Nanobody edits against Actinomycetaceae thioredoxin

Target, thioredoxin from Actinomycetaceae: MATLEITTENLQDTIEKNDIVFLDFWADWCPPCRAFGPVFEAASREHPEMVFGKVDTESQPALAAAFKITSIPTLVAFRGGKQVFAQPGALNAQGLGRVIAEVAQ

Starting nanobody, numbered sequentially rather than by an antibody scheme: QVQLQESGGGLVQPGGSLRLSCAASGSVSSKDLAGWYRQAPGKQREPVAISITPSLLNYAEPVKGRFTISRDNAQNKVYLQMNSLKPEDTAVYYCWLEDSKRGAESWGQGTQVTVSS

Co-folded model of the target and the binder:
């Protein structure tokens, strides 16, 4: 499976046991989220060494609040267990590719 | 269901410090979300400091650099160290926990913090 569903139960292990992790905070009712989802999933297949996790803000409202998510989609990135990136808004494939390259450097 | 009890609130002068403690009646997992909210009179309850993991901590902007959340999972306690207190920090402070396995929230009864000269 290219993307991973993130919940409060698996968040800690996910960010602590993997070098690079991206989180997509999303919801079904959100049209920009539906546009970003395929871009995020494609990137997950291009980068099997990284983890691409999806946080459904409808089923995980406590995580959304804890990360101070005020608009969706929002992309958050971790490196070495530390948050290094957060940006609201849908990205196209080129935009996401640039973010991935910057996090990985 | 975990019961939460806050302590450590009180009256303090501006610039002073307080340490809030929250005791949980059951085990607190490192995977649980733990935190502190506050509610000033006539305002909505708002997050102050959230421990997403033991090392991933988020703070409300007005308290960054002044407040520190920590937890001691072995003793089932969550703490809030509050330094450089300001009158606008006056509120009832609530301990909050979300059980990672069941998604169930628990709230304390609240402890009053009053910052006044």
């Amino acid at each position: 499976m290219a993307t991973l569903e993130i919940t409060t139960e698996n968040l800690q292990d996910t960010i602590e046991k993997n070098d690079i992790v991206f989180l997509d905070f999303w919801a079904d009712w959100c049209p920009p989220c539906r546009a970003f989802g395929p871009v995020f999933e494609a990137a997950s297949r291009e980068h099997p060494e990284m983890v691409f996790g999806k946080v459904d803000t409808e089923s995980q409202p406590a995580l959304a609040a804890a990360f101070k998510i005020t608009s969706i989609p929002t992309l958050v990135a971790f490196r070495g267990g530390k948050q290094v990136f957060a940006q609201p808004g849908a990205l196209n494939a080129q935009g996401l590719g640039r973010v991935i390259a910057e996090v990985a450097q | 269901q975990v019961q939460l009890q806050e302590s450590g609130g009180g009256l303090v002068q501006p610039g002073g410090s307080l340490r809030l403690s929250c005791a949980a009646s059951g085990s607190v997992s490192s995977k649980d979300l733990a935190g502190w909210y506050r509610q000033a009179p006539g305002k909505q309850r708002e997050p102050v400091a959230i421990s997403i993991t033991p090392s991933l901590l988020n703070y409300a902007e007005p308290v960054k650099g002044r407040f520190t959340i920590s937890r001691d999972n072995a003793q089932n306690k969550v703490y809030l160290q509050m330094n450089s207190l300001k009158p606008e920090d006056t509120a009832v402070y609530y301990c909050w926990l979300e059980d990672s396995k069941r998604g169930a929230e628990s709230w304390g009864q609240g402890t009053q913090v009053t910052v006044s000269s």

All structures and effects described here came from computation, not from experiment.

1. K31R/S100Y scored far below the starting nanobody, which served as the template (the best design so far). Binder K31 in CDR1 had formed a salt bridge with target D13, and S100 in CDR3 had rested against target T8. Arginine kept the positive charge, but both edits added bulk, and the mutant could not be placed reliably on the target. Neither edit could be blamed individually.

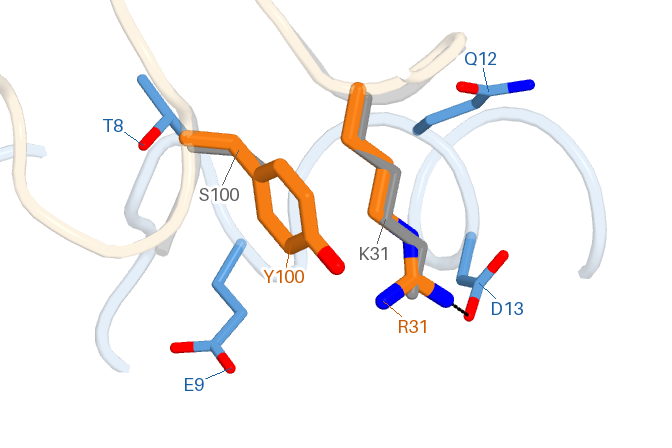
K31R/S100Y with target T8, E9, Q12 and D13, with old side chains in gray, new ones in orange and target residues in blue. The close-ups each come from a single predicted structure, whose polar contacts are dashed; some don't hold up in repeat predictions, and the text doesn't count them.

2. S100Y alone reduced predicted binding relative to the template. The tyrosine lay against target T8 and E9, with a backbone hydrogen bond to T8, and binder K31 gained contact with target Q12. However, binder L33 lost its contact with T8, so the ring may have shifted the fit unfavorably. The loss was smaller than in mutant 1, suggesting that K31R had added harm there.

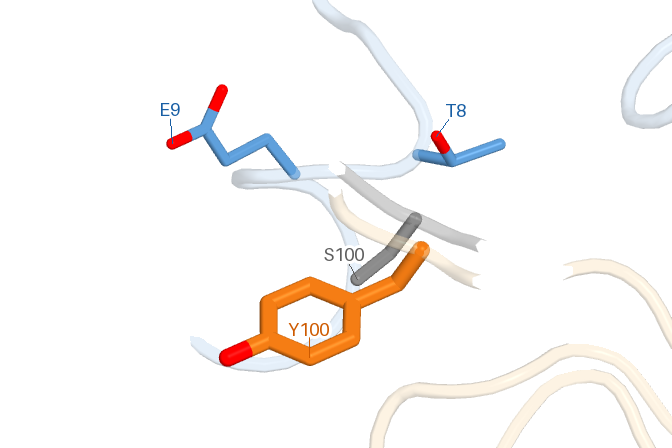
S100Y with target T8 and E9.

3. L33F in CDR1 was predicted to be severely damaging. The leucine had nestled against target T8, A62 and L63, bridging two helical segments. With phenylalanine, no dependable binding arrangement emerged, perhaps because the space suited a branched aliphatic side chain and could not take a larger, rigid ring.

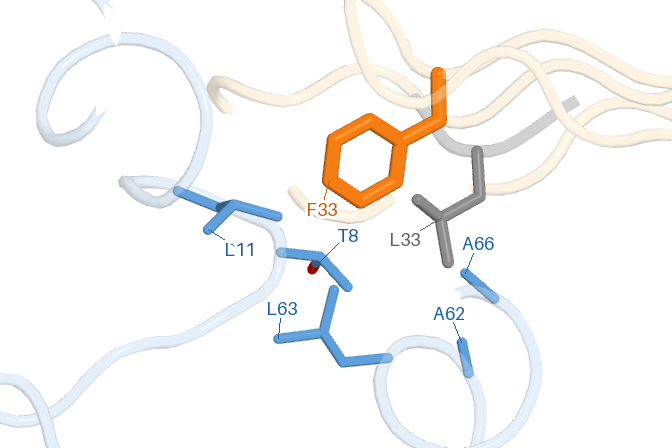
L33F with target T8, L11, A62, L63 and A66.

4. With I52L/N58L in CDR2, predicted binding was much weaker than for the template. Binder I52 had made nonpolar contact with target A66 and F67, while N58 had hydrogen-bonded to the A66 backbone and leaned against target K68. The mutant's placement was uncertain. A leucine side chain cannot make that hydrogen bond, but the altered branching at position 52 may also have mattered.

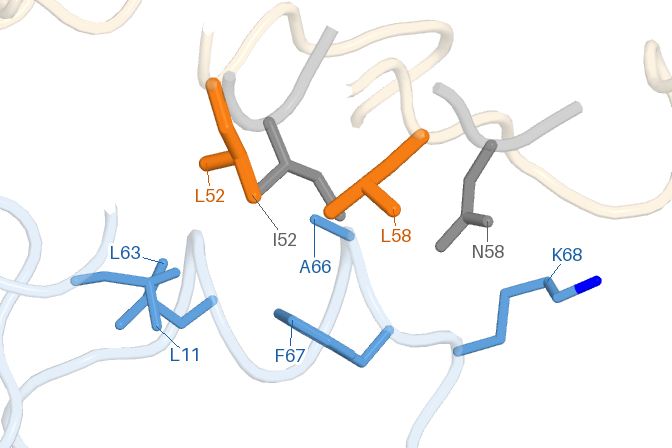
I52L/N58L with target L11, L63, A66, F67 and K68.

5. The CDR3 edit E98A scored far below the template. The glutamate had only grazed target T8 and A62, yet the alanine mutant gave no trustworthy complex. Such faint contacts did not explain so large a loss, although a longer side chain may have helped to fill space or support the loop.

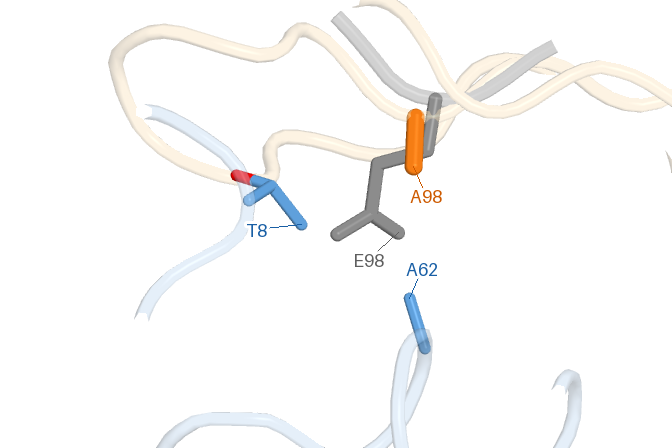
E98A with target T8 and A62.

6. S100Q sharply reduced predicted binding. Serine had sat against target T8, and with glutamine the nanobody had no well-defined position on the target. Taken with the tyrosine result, this suggested that there was little room for a larger side chain beside that helix, whether aromatic or flexible and polar.

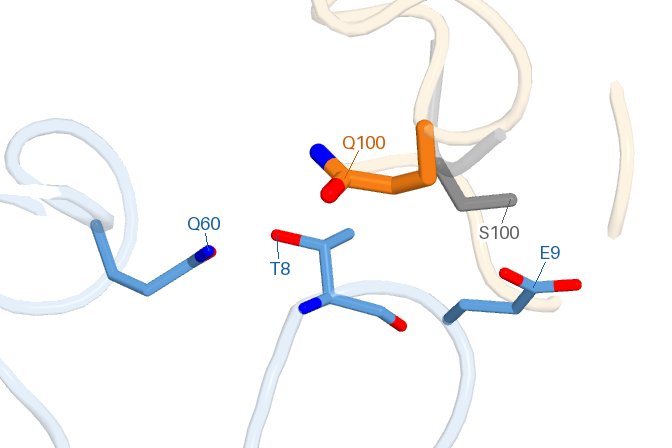
S100Q laid onto the template's pose, with target T8, E9 and Q60.

7. For P54L in CDR2, predicted binding was far weaker. Proline and leucine each only brushed target Q12, so the contacts did not account for the result. Proline restricts the backbone, and it may have held CDR2 in a shape that presented neighboring binder residues to the target.

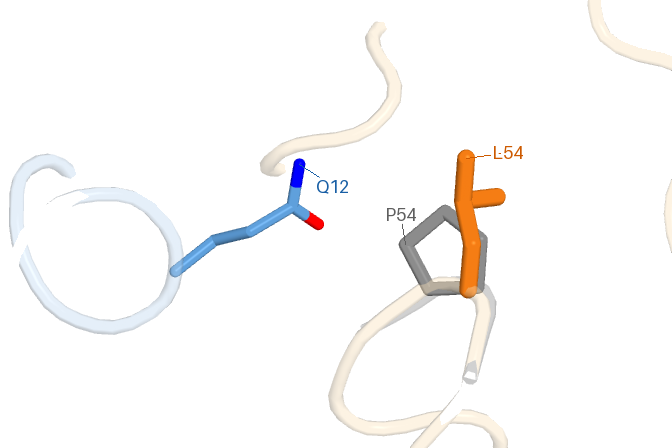
P54L with target Q12.

8. S100A was predicted to be advantageous, and this mutant became the template. Alanine kept the contact with target T8 that serine had made, while dropping the hydroxyl. A small nonpolar group plausibly suited the threonine's methyl and avoided the cost of partly burying a polar group, without the bulk of tyrosine or glutamine.

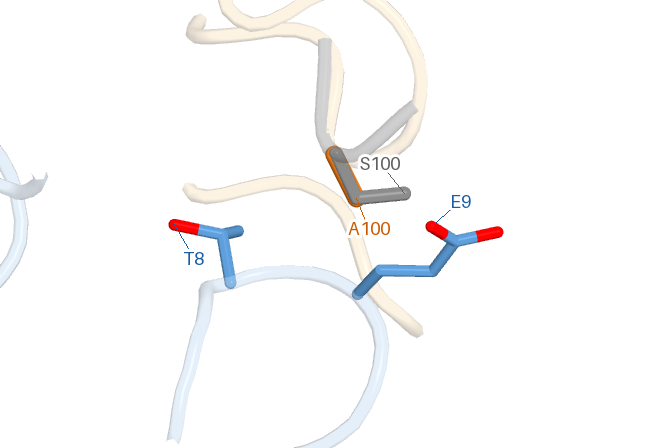
S100A with target T8 and E9.

9. I50Y/G103E scored far below the new template. Binder I50 in CDR2 had touched target A66, whereas G103 in CDR3 had made no lasting contact with the target. The modelled complex was too uncertain to reveal new contacts, leaving the larger ring, the added charge and the loss of glycine's flexibility all as possible causes.

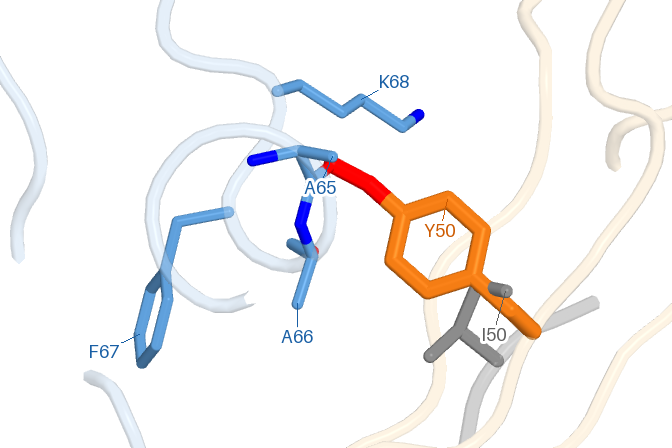
I50Y with target A65, A66, F67 and K68.

10. V28I/G103E was predicted to be strongly damaging. Neither V28 in CDR1 nor G103 had engaged the target consistently, and the mutant found no convincing placement, so direct contacts offered no explanation. G103E was shared with mutant 9, which made it a suspect, though it had not been isolated.

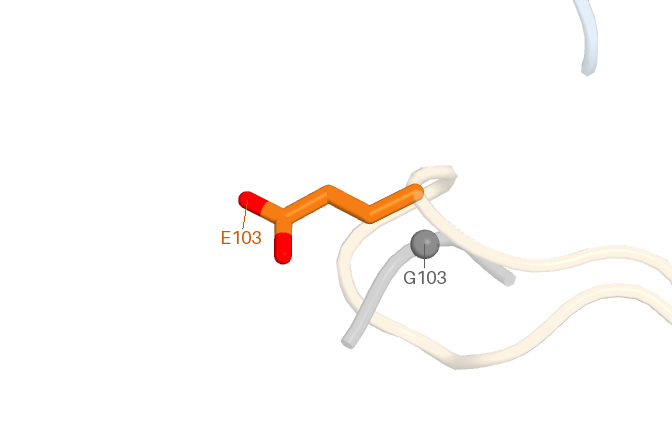
G103E laid onto the template's pose, with no target residue near enough to draw.

11. I50Y alone improved predicted binding and joined S100A in the template. Tyrosine kept the contact with target A66 and extended it to A65, probably because these small alanines left a helix surface that a broad ring could cover. The salt bridge from binder E61 to target K68, seen in the starting design, also reappeared. Comparison with mutant 9 showed that G103E was the damaging addition in that background.

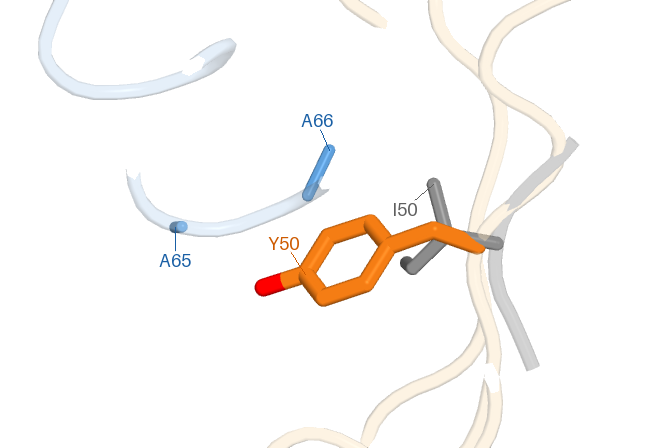
I50Y with target A65 and A66.

12. E98H/G103E scored above the template, and both edits were carried forward. Binder H98 settled against target T8 and A62, which glutamate had only skimmed, while E103 made glancing contact with target Q60. The closer fit of histidine may have helped, but neither edit was tested alone. Both earlier mutants with G103E had retained E98, so one possible reading was that CDR3 tolerated a glutamate at either position but suffered from charge repulsion with both.

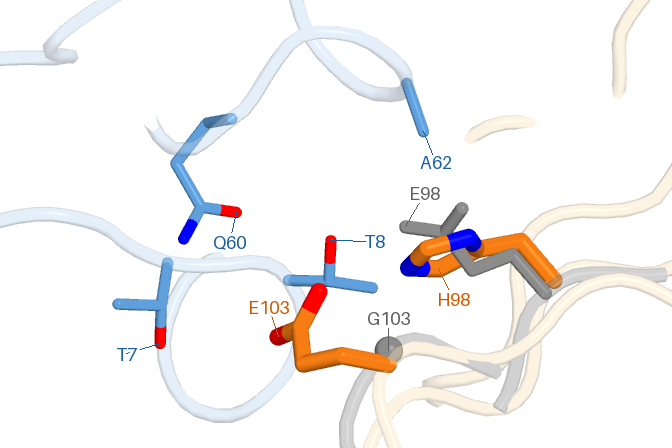
E98H/G103E with target T7, T8, Q60 and A62.

13. With E103L, predicted binding was weaker than for the updated template. The glutamate's light touch on target Q60 disappeared, and leucine found no stable contact in its place. With H98 present, this peripheral position may have favored a polar side chain over a hydrophobic one left facing solvent.

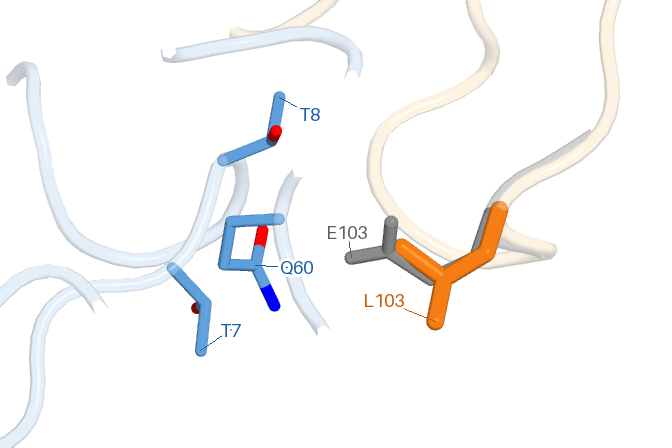
E103L with target T7, T8 and Q60.

14. T53Y/Y59F in CDR2 reduced predicted binding. Binder T53 had contacted target Q12, and tyrosine also reached L11 and I15, while F59 kept the backbone hydrogen bond to target K68. New hydrogen bonds linked binder K31 to the backbone of target E9 and binder S55 to target E16. In exchange, binder S30 lost its hydrogen bond to target Q12, K31 its salt bridge with target D13, and H98 its contact with target T8. The rearrangement appeared to cost more than it gained.

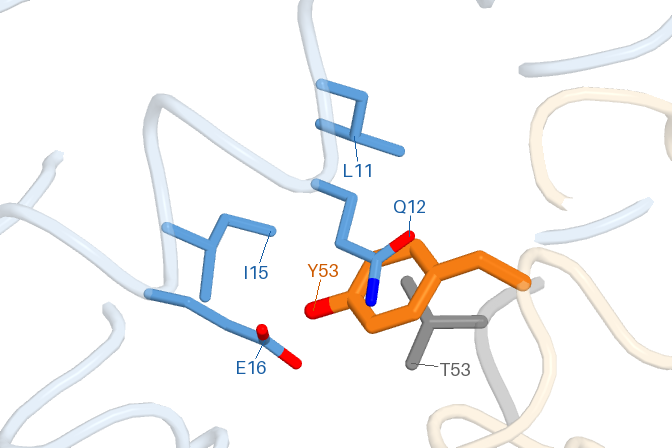
T53Y with target L11, Q12, I15 and E16.

15. I52P was predicted to be highly damaging. Isoleucine had covered target A66 and F67, and with proline no credible bound arrangement was found. Proline probably gave up hydrophobic contact, and it may also have distorted CDR2 by constraining the backbone and removing an amide hydrogen.

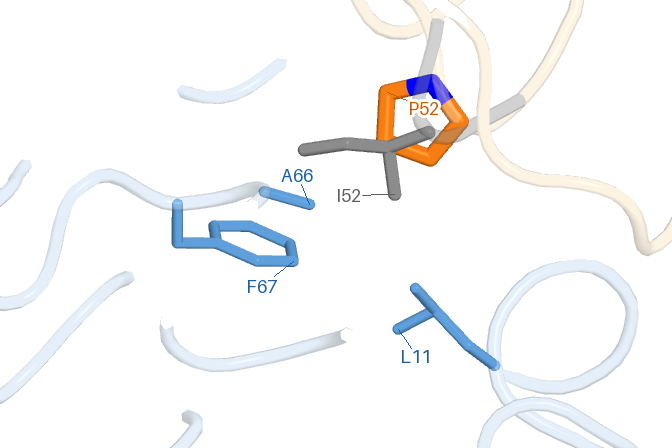
I52P with target L11, A66 and F67.

16. Y59F alone left predicted binding essentially unchanged, and the template was retained. The hydrogen bond to target K68 ran through the binder's backbone and survived removal of the ring hydroxyl. This pointed to T53Y as the likely source of the loss in mutant 14.

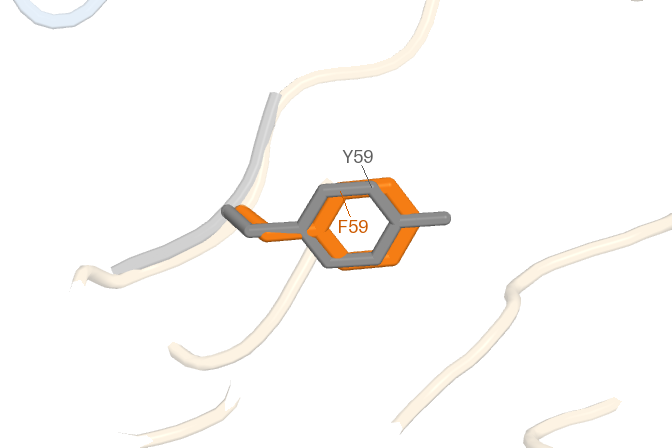
Y59F, with no target residue near enough to draw.

The best design overall was mutant 12, which carried I50Y/E98H/S100A/G103E. Its predicted binding was much stronger than that of the starting nanobody, and its interface was modelled with confidence.

Final nanobody: QVQLQESGGGLVQPGGSLRLSCAASGSVSSKDLAGWYRQAPGKQREPVAYSITPSLLNYAEPVKGRFTISRDNAQNKVYLQMNSLKPEDTAVYYCWLHDAKREAESWGQGTQVTVSS

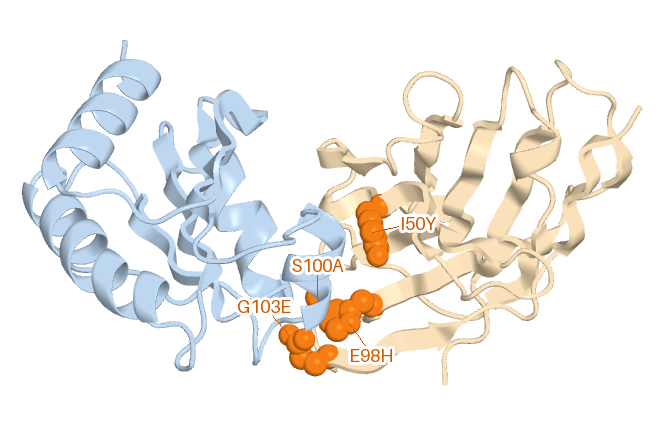
The whole final complex, with the target in pale blue, the binder in pale orange and the side chains that differ from the start as orange spheres.

For this target, the predictions favored closely fitted, mostly nonpolar contact with the helical surface formed by target T8, A62, L63, A65, A66 and F67. Binder L33, W96, H98 and A100 covered the region around T8 and A62, with leucine preferred to phenylalanine at 33 and a small nonpolar side chain at 100. Histidine at 98 was favored as a pair with glutamate at 103. Farther along, the predictions favored tyrosine at binder position 50 over target A65 and A66, and keeping I52 against A66 and F67. Binder L56 extended this patch to target F78, although neither it nor W96 was varied.

Polar contacts flanked that surface in the best model. Binder S30 and K31 paired with target Q12 and D13, N58 bonded to the backbone of target A66, and E61 and the backbone of Y59 engaged target K68. Either tyrosine or phenylalanine served at binder position 59. Binder K64 remained near the like charge of target K68, with untested consequences.

The predictions argued against bulky side chains at binder positions 33 and 100 and probably 53, proline at 52, leucine in place of P54, and alanine at 98. They also disfavored glutamate at 103 while E98 remained, and leucine at 103 alongside H98. Added contacts were not enough in themselves: the mutants that gained them while displacing existing ones scored below their templates.